Interviewer: The target is replication factor A protein 3 from Platyhelminthes: MDRTIGARFRVTGAMLPNLVGRDVCVVGTVLNVASTGQRVRLRCVDGREIECNLQSQLQTSPENCVAELQGRVRNPQGTELDVTAEPILFSKEASEKFDADLYAQAVQLTAQFDRFYLQPMET

The starting design is an 88-residue minibinder: MKEKIEKIFDKYEFAKYLDEEGKEKTISRLLNVDIEEILKNYKEKKELLEKIKEEVKKHPEAYSESFVIDIKSLESFLEFVEEVKKIQ

A model of the two together, with the target as the first chain:
Amino acid sequence: MDRTIGARFRVTGAMLPNLVGRDVCVVGTVLNVASTGQRVRLRCVDGREIECNLQSQLQTSPENCVAELQGRVRNPQGTELDVTAEPILFSKEASEKFDADLYAQAVQLTAQFDRFYLQPMET
Amino acid sequence: MKEKIEKIFDKYEFAKYLDEEGKEKTISRLLNVDIEEILKNYKEKKELLEKIKEEVKKHPEAYSESFVIDIKSLESFLEFVEEVKKIQ
């Protein structure tokens, strides 16, 4: 899938149920990493928790660190994300400086404009 | 959307992304533009955008390169809207 439509479609956890099958970008804090290193539980910036399936095993232990994950919403309930790009992981120090509330506001702002210049992947 | 608006749009770059190689790419497709909808609460939107830019500048290590690009794209889009408003 070489064309990801435009700027990343950034979302909060609450937006995910309306987006099944869509490519989205989610940011949050890693709560748990499965023993295989290929599944993480993420607390999104709005506090909602989702399960994220990775394509490869994580090389680090990013619990309590911020991650940015690009993926496709797997299910209608919006609780599972199939990650399609290399996770962006932040150090513990960087994560402590991340402003989740302001980021959530940035998401709400960018989401208002996606329909004016972004094209979903179907056309 | 009128021909004047499309001509202005061609001067702006406000939908960018990083491809699989990390290279910056641009989307030049203009979809449906409703200026009145975009201008709703415009001052509040611009103030929030400036606050976000200040945060990223203060703590650049806490935000991804793609997020910075997306914020720049949004800023460019708001500049486009201001230019369109001037020709009304």

How does it sit?

Designer: All structures and outcomes here are computed predictions, so real binding may differ. Binder residues L48, I52, F67, L74 and F77 lie along the target's helical stretch from L102 to Y117. A binder loop, H59 to S64, passes target A94, K97 and F98, while binder S66 and D70 meet a charged patch formed by target R8, R10 and E68. Replacements are always in the binder, and the residues they touch are the target's.

Interviewer: Take D34A+Y63L+F67Y. D34 has no steady partner, Y63 touches target F98 and hydrogen-bonds to the D99 backbone, and F67 meets R10, Y103 and A106. Better, worse or a tie?

Designer: Predicted to be far worse than the start. No reliable placement emerges, so there are no new contacts to interpret. Losing one ring and adding a hydroxyl to another may spoil the fit.

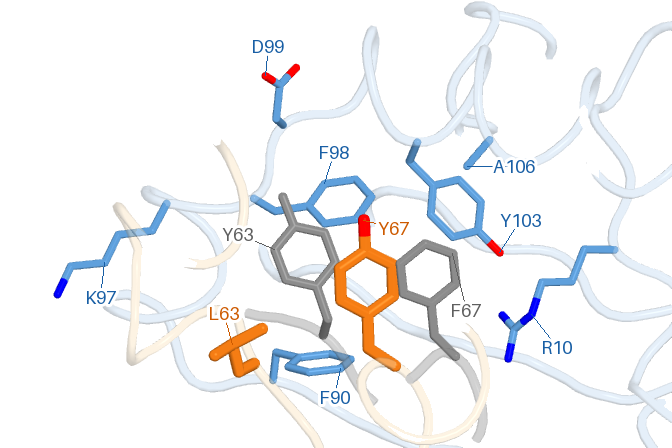
F67Y and Y63L overlaid on the earlier pose near target F98 and Y103, with old side chains gray, new ones orange and target residues blue. Throughout, dashed lines are the polar contacts of just the one model drawn; the text follows the consensus of the predictions, so the two can differ.

Interviewer: In R29L+I38L+D70N+S73N, R29 grazes target Y117 and Q119, I38 touches F113 and F116, D70 meets A7 and salt-bridges R10, and S73 has no steady partner. True or false: this binds less tightly than the start.

Designer: False; predicted binding is roughly equal. L38 keeps the same partners, while L29 and N73 make only glancing contact. The pose shifts, and N70 trades the salt bridge for a hydrogen bond to target R8's backbone, which may compensate.

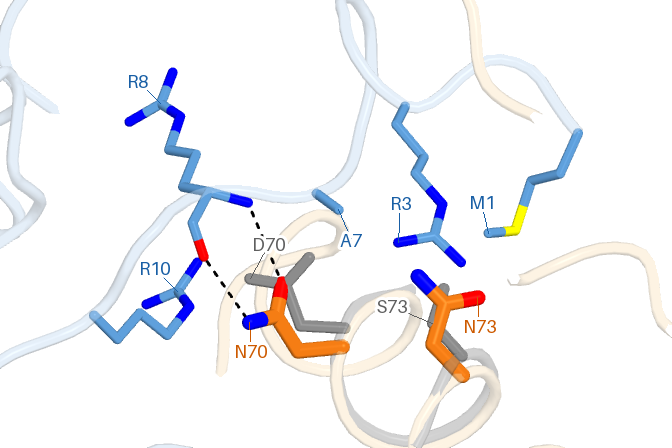
D70N and S73N beside target A7, R8 and R10.

Interviewer: In D19S+T26V+I38L+A62S, D19 and T26 lack steady contacts, I38 touches target F113 and F116, and A62 rests against K97 and F98. Does this compromise binding?

Designer: No, it's a predicted improvement, and all four replacements carry forward. V26 reaches target Y117, and S62 hydrogen-bonds to the A94 backbone. Binder D70 also gains a salt bridge to R8. Any of these could contribute.

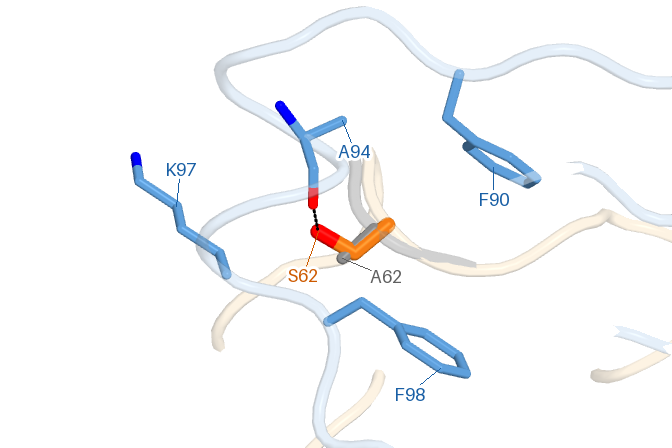
A62S beside target A94, K97 and F98.

Interviewer: From there comes L38V+H59I+S66E+F77D. L38 and F77 share target F113 and F116, F77 also meets Y117, H59 touches K97, and S66 hydrogen-bonds to R10 and E68. Is binding tightened or loosened?

Designer: Greatly loosened, by the look of the prediction. V38 only grazes F116, D77 keeps just Y117, and E66 sits near the similarly charged target E68. Lost hydrophobic cover and charge repulsion probably both hurt.

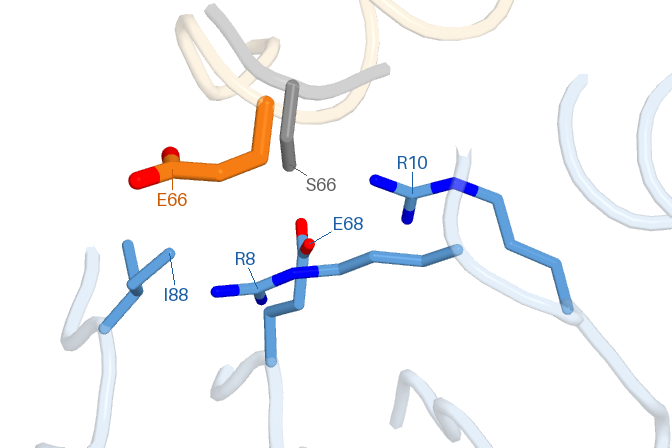
S66E near target R8, E68 and I88.

Interviewer: In Y17F+R29L+S73I, Y17 touches target I5, R29 contacts F116 and bonds to its backbone, and S73 grazes Y117. Does binding improve on the best design so far?

Designer: Yes, predicted binding improves, and these replacements carry forward. F17 meets target G6, L29 rests on F116, and I73 spans G6, A7 and Y117, plausibly filling space that serine leaves open. Binder K25 also gains hydrogen bonds to the R115 and L118 backbones. No single replacement can take the credit.

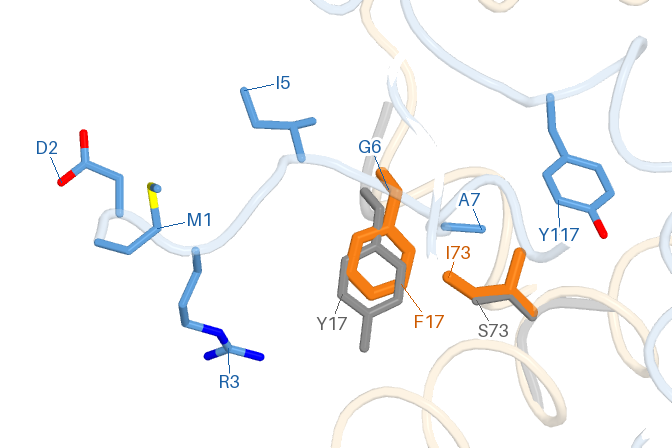
Y17F and S73I near target I5, G6, A7 and Y117.

Interviewer: Building on that is L30I+L48F+E55D. L30 touches target F116, L48 meets Q105 and L109, and E55 lies against L102, near the like-charged D99. Better, worse or a tie?

Designer: Worse, as modelled. F48 adds target L102 and A106, but binder K25 loses its backbone bonds and K45 its bond to Q112. The larger ring may nudge the binder out of position.

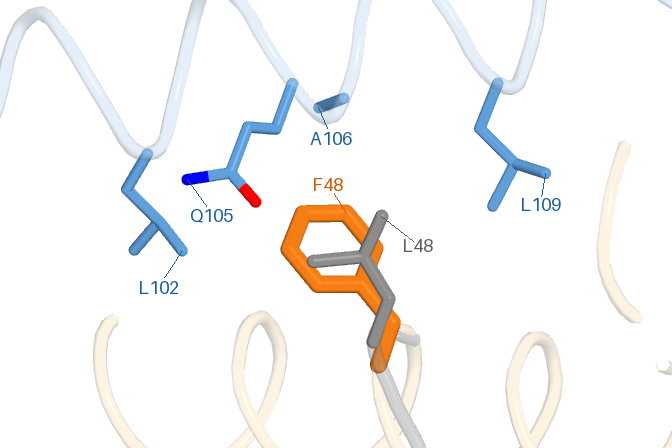
L48F among target L102, Q105, A106 and L109.

Interviewer: In F17Q+H59A+S62I, F17 touches target G6, H59 meets K97, and S62 contacts F98 and bonds to the A94 backbone. True or false: this binds less tightly than the best design so far.

Designer: True, it's expected to bind less tightly. Q17 adds hydrogen bonds, but A59 loses K97, and I62 gives up F98 and the A94 bond. The loop's losses may outweigh the gains.

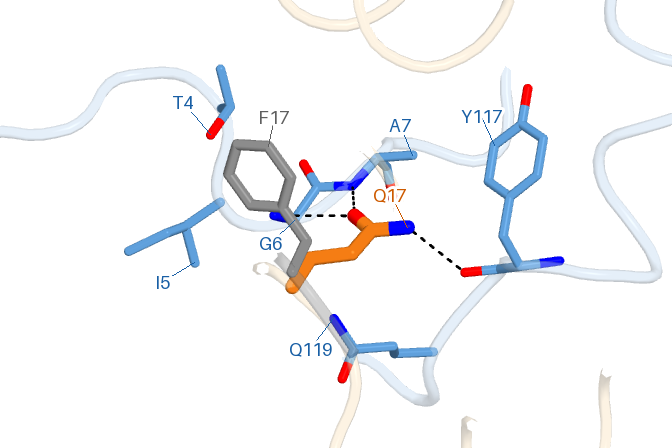
F17Q near target G6, A7, Y117 and Q119.

Interviewer: Consider L30F+K45L+Y63Q+L74I. L30 touches target F116, K45 meets L109, Q112 and F113, Y63 holds F98 and the D99 backbone, and L74 covers L109, T110 and F113. Is binding compromised?

Designer: Yes, severely in the prediction, which yields no dependable arrangement. Both mutants lacking Y63 behave this way, hinting that the tyrosine matters, although each carries other replacements.

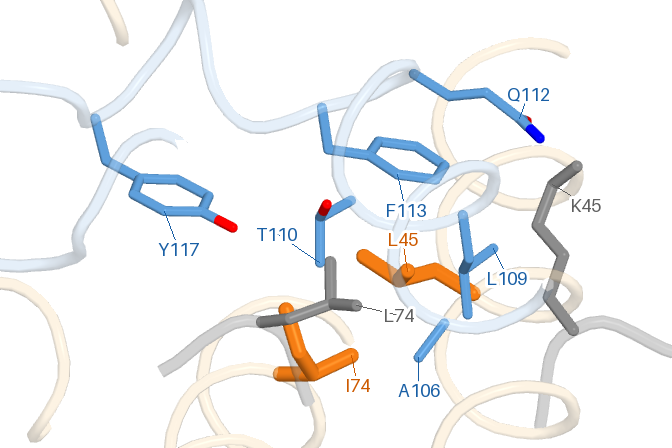
K45L and L74I overlaid on the earlier pose near target L109, T110, Q112 and F113.

Interviewer: In K25H+L29R+I69V+F77N, K25 bonds to the target's R115 and L118 backbones, L29 touches F116, I69 grazes R8, and F77 meets F113, F116 and Y117. Tightened or loosened?

Designer: Much loosened, as computed. R29 bonds to the R115 backbone, but H25 loses contact and N77 leaves the aromatic cluster for L118. As with aspartate, a small polar side chain seems a poor substitute for F77.

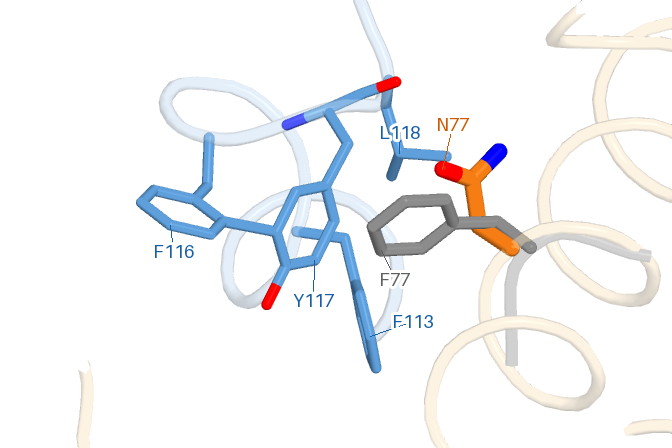
F77N near target F113, F116, Y117 and L118.

Interviewer: In L30P+E61N+I69V+D70L, L30 touches target F116, E61 salt-bridges K97, I69 grazes R8, and D70 pairs with R8 and R10. Does binding improve?

Designer: No, predicted binding declines sharply. Those salt bridges vanish, L70 meets target T110 and Y117 instead, and P30 loses F116. Proline may also distort its helix, since it lacks a backbone amide hydrogen.

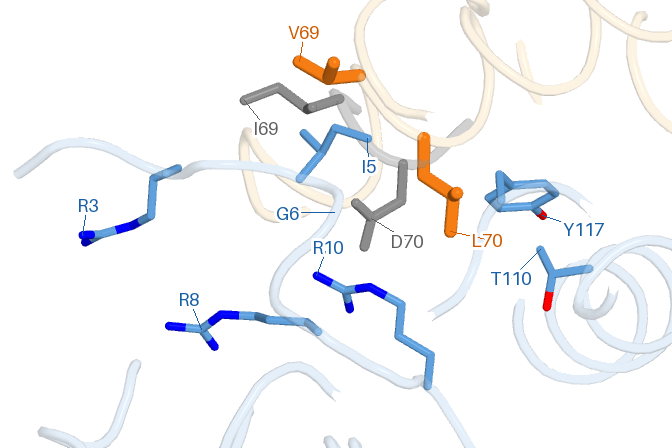
D70L and I69V near target R8, R10, T110 and Y117.

Interviewer: F17I+K25R+L30F changes the residues touching, respectively, target G6, the R115 and L118 backbones, and F116. Better, worse or a tie?

Designer: Worse, according to the prediction. I17 and F30 keep their partners, but R25 rests against target P120 without the backbone bonds. Keeping the positive charge apparently doesn't guarantee keeping lysine's geometry.

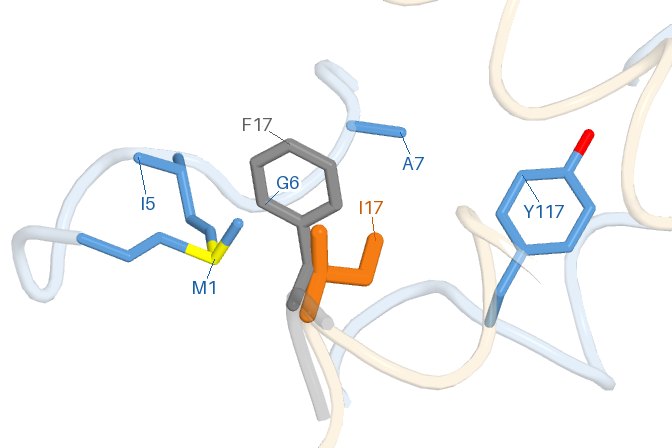
F17I near target I5, G6 and A7.

Interviewer: In V33E+E61S+S62E, V33 touches target F116, E61 salt-bridges K97, and S62 holds F98 and the A94 backbone. True or false: this mutant binds less tightly.

Designer: True, modelled binding is weaker. E33 gains a salt bridge to target R115, but S61 only brushes A94, and E62 touches K97 without forming one. The new charge pair probably can't repay the loop's lost bonds.

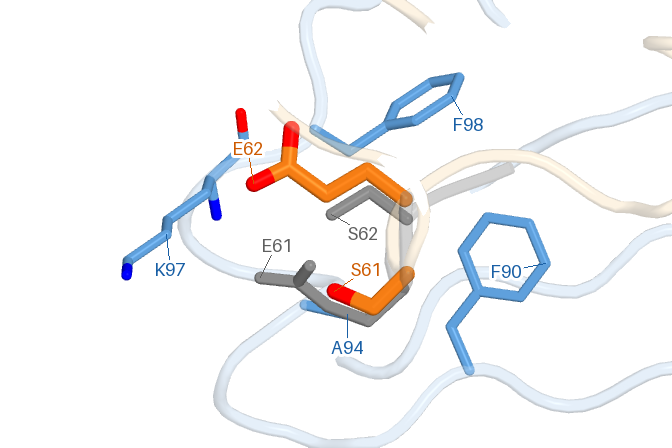
S62E and E61S near target A94, K97 and F98.

Interviewer: In K25M+L29P+L30Q+I69E, K25 bonds to the target backbone, both leucines touch F116, and I69 grazes R8. Does this compromise binding?

Designer: Yes, the predicted loss is large. E69 salt-bridges target R8, but positions 25, 29 and 30 all lose contact. Methionine can't donate lysine's hydrogen bonds, and proline may disrupt the helix carrying all three.

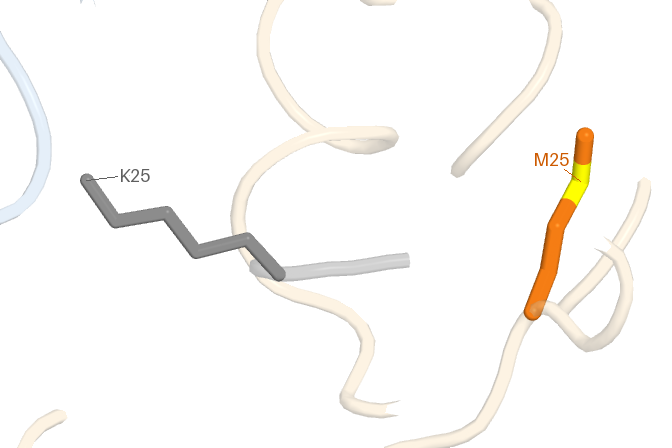
K25M with the old binder overlaid on the new pose and no target residue close enough to draw.

Interviewer: Take F17E+V33E+S62E+S66D. F17 touches target G6, V33 meets F116, S62 holds A94 and F98, and S66 bonds to R10 and E68. Tightened or loosened?

Designer: Greatly loosened, the prediction suggests. E33 and D66 salt-bridge target R115 and R8, but E17 loses contact, E62 loses the A94 bond, and D66 approaches target E68. An acid at 66 again appears to bring repulsion.

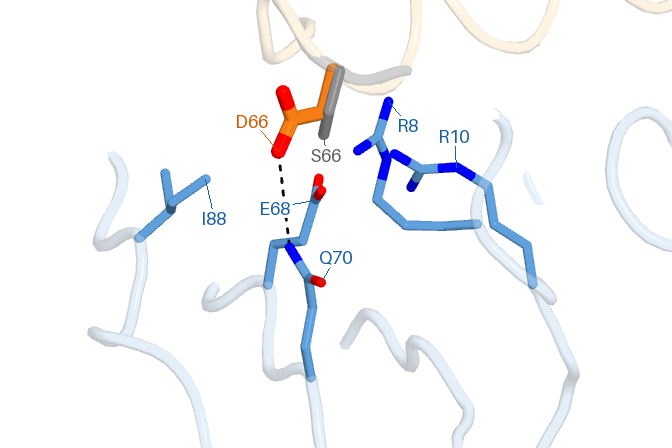
S66D among target R8, R10, E68 and Q70.

Interviewer: In F14T+E55K+S66H, F14 grazes target Y117, E55 touches L102 near D99, and S66 bonds to R10 and E68. Does binding improve on the best design so far?

Designer: No, it's predicted to decline. K55 turns a like-charge encounter into a salt bridge with D99, but H66 retains only contact with R8, and binder K25 loses its backbone bonds. Serine's small hydroxyl, able to donate and accept hydrogen bonds, may suit this mixed-charge patch best.

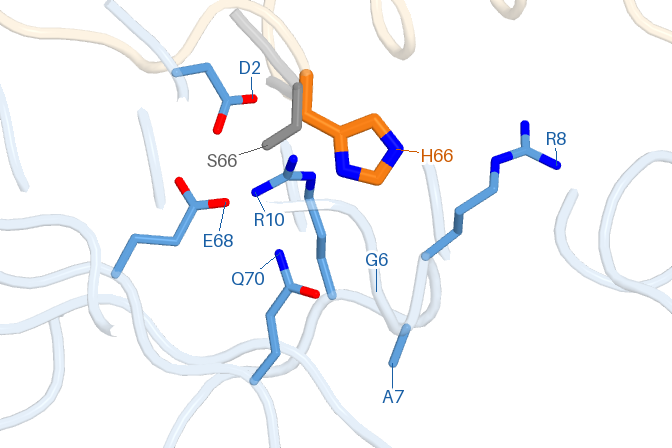
S66H near target R8, R10 and E68.

Interviewer: In E55T+H59Y+I69D, E55 sits by target L102 and D99, H59 touches K97, and I69 grazes R8. Better, worse or a tie?

Designer: A predicted tie, so nothing carries forward. T55 keeps L102, Y59 keeps K97, and D69 salt-bridges target R3. The contacts don't explain why the more favorable charges bring no gain.

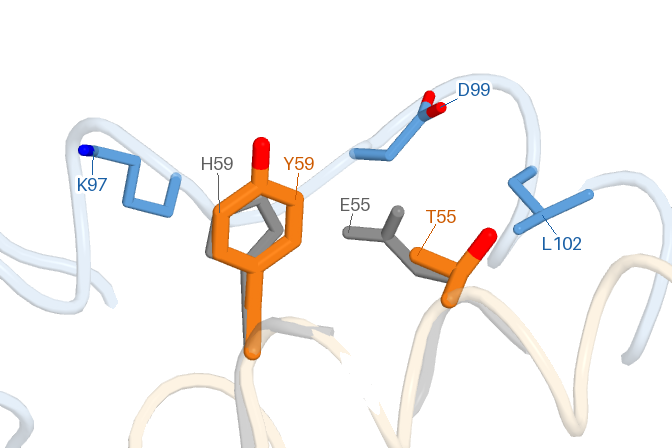
E55T and H59Y near target K97, D99 and L102.

Interviewer: In K45Q+H59Y+I69W+L74F, K45 meets target L109, Q112 and F113, H59 touches K97, I69 grazes R8, and L74 covers L109, T110 and F113. True or false: this binds less tightly.

Designer: False; computed binding is roughly equal, and the best design so far stands. F74 adds target Y117 and W69 bonds to the G6 backbone, perhaps offsetting hydrogen bonds lost at binder positions 25 and 45.

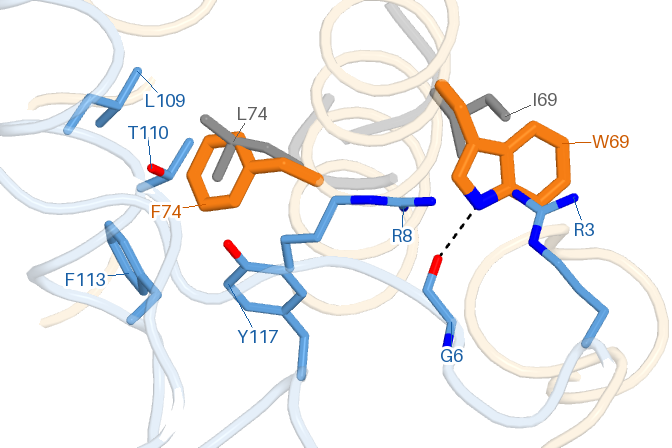
L74F and I69W near target G6, L109, F113 and Y117.

Interviewer: Which design is best overall?

Designer: The one carrying D19S+T26V+I38L+A62S and Y17F+R29L+S73I, predicted to bind far better than the start: MKEKIEKIFDKYEFAKFLSEEGKEKVISLLLNVDIEELLKNYKEKKELLEKIKEEVKKHPESYSESFVIDIKILESFLEFVEEVKKIQ

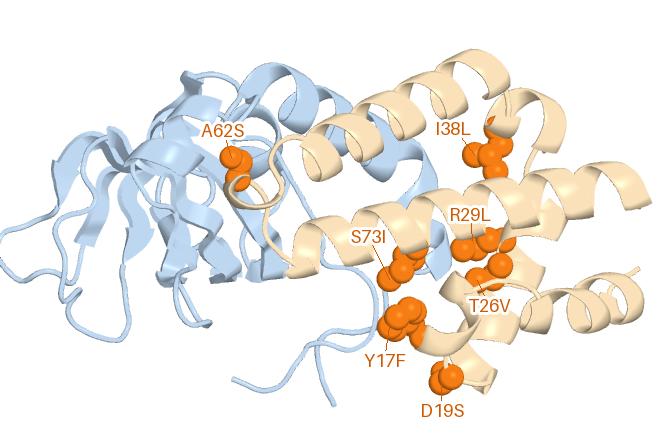
The final complex, with the target pale blue, the binder pale orange and side chains that differ from the start as orange spheres.

Interviewer: What does this target want from a binder?

Designer: The predictions favor hydrophobic cover over target F113, F116 and Y117, supplied by binder L29, L30, L38, I73, L74 and an aromatic F77. Binder L48, I52 and F67 extend that cover along the target helix.

They also favor well-placed polar groups on the binder: K25 and S62 bonding to the target backbone, Y63 against F98 and D99, E61 opposite K97, a small S66 between R10 and E68, and an acidic D70 facing R8 and R10. Binder position 69 looks tolerant, and tyrosine at 59 or phenylalanine at 74 can be accommodated.

Because replacements come in groups, individual preferences remain inferences. Still, the predictions favor avoiding small polar residues at 77, acids or histidine at 66, loss of Y63, and proline at 29 or 30. They also argue against gaining a salt bridge at the cost of established contacts.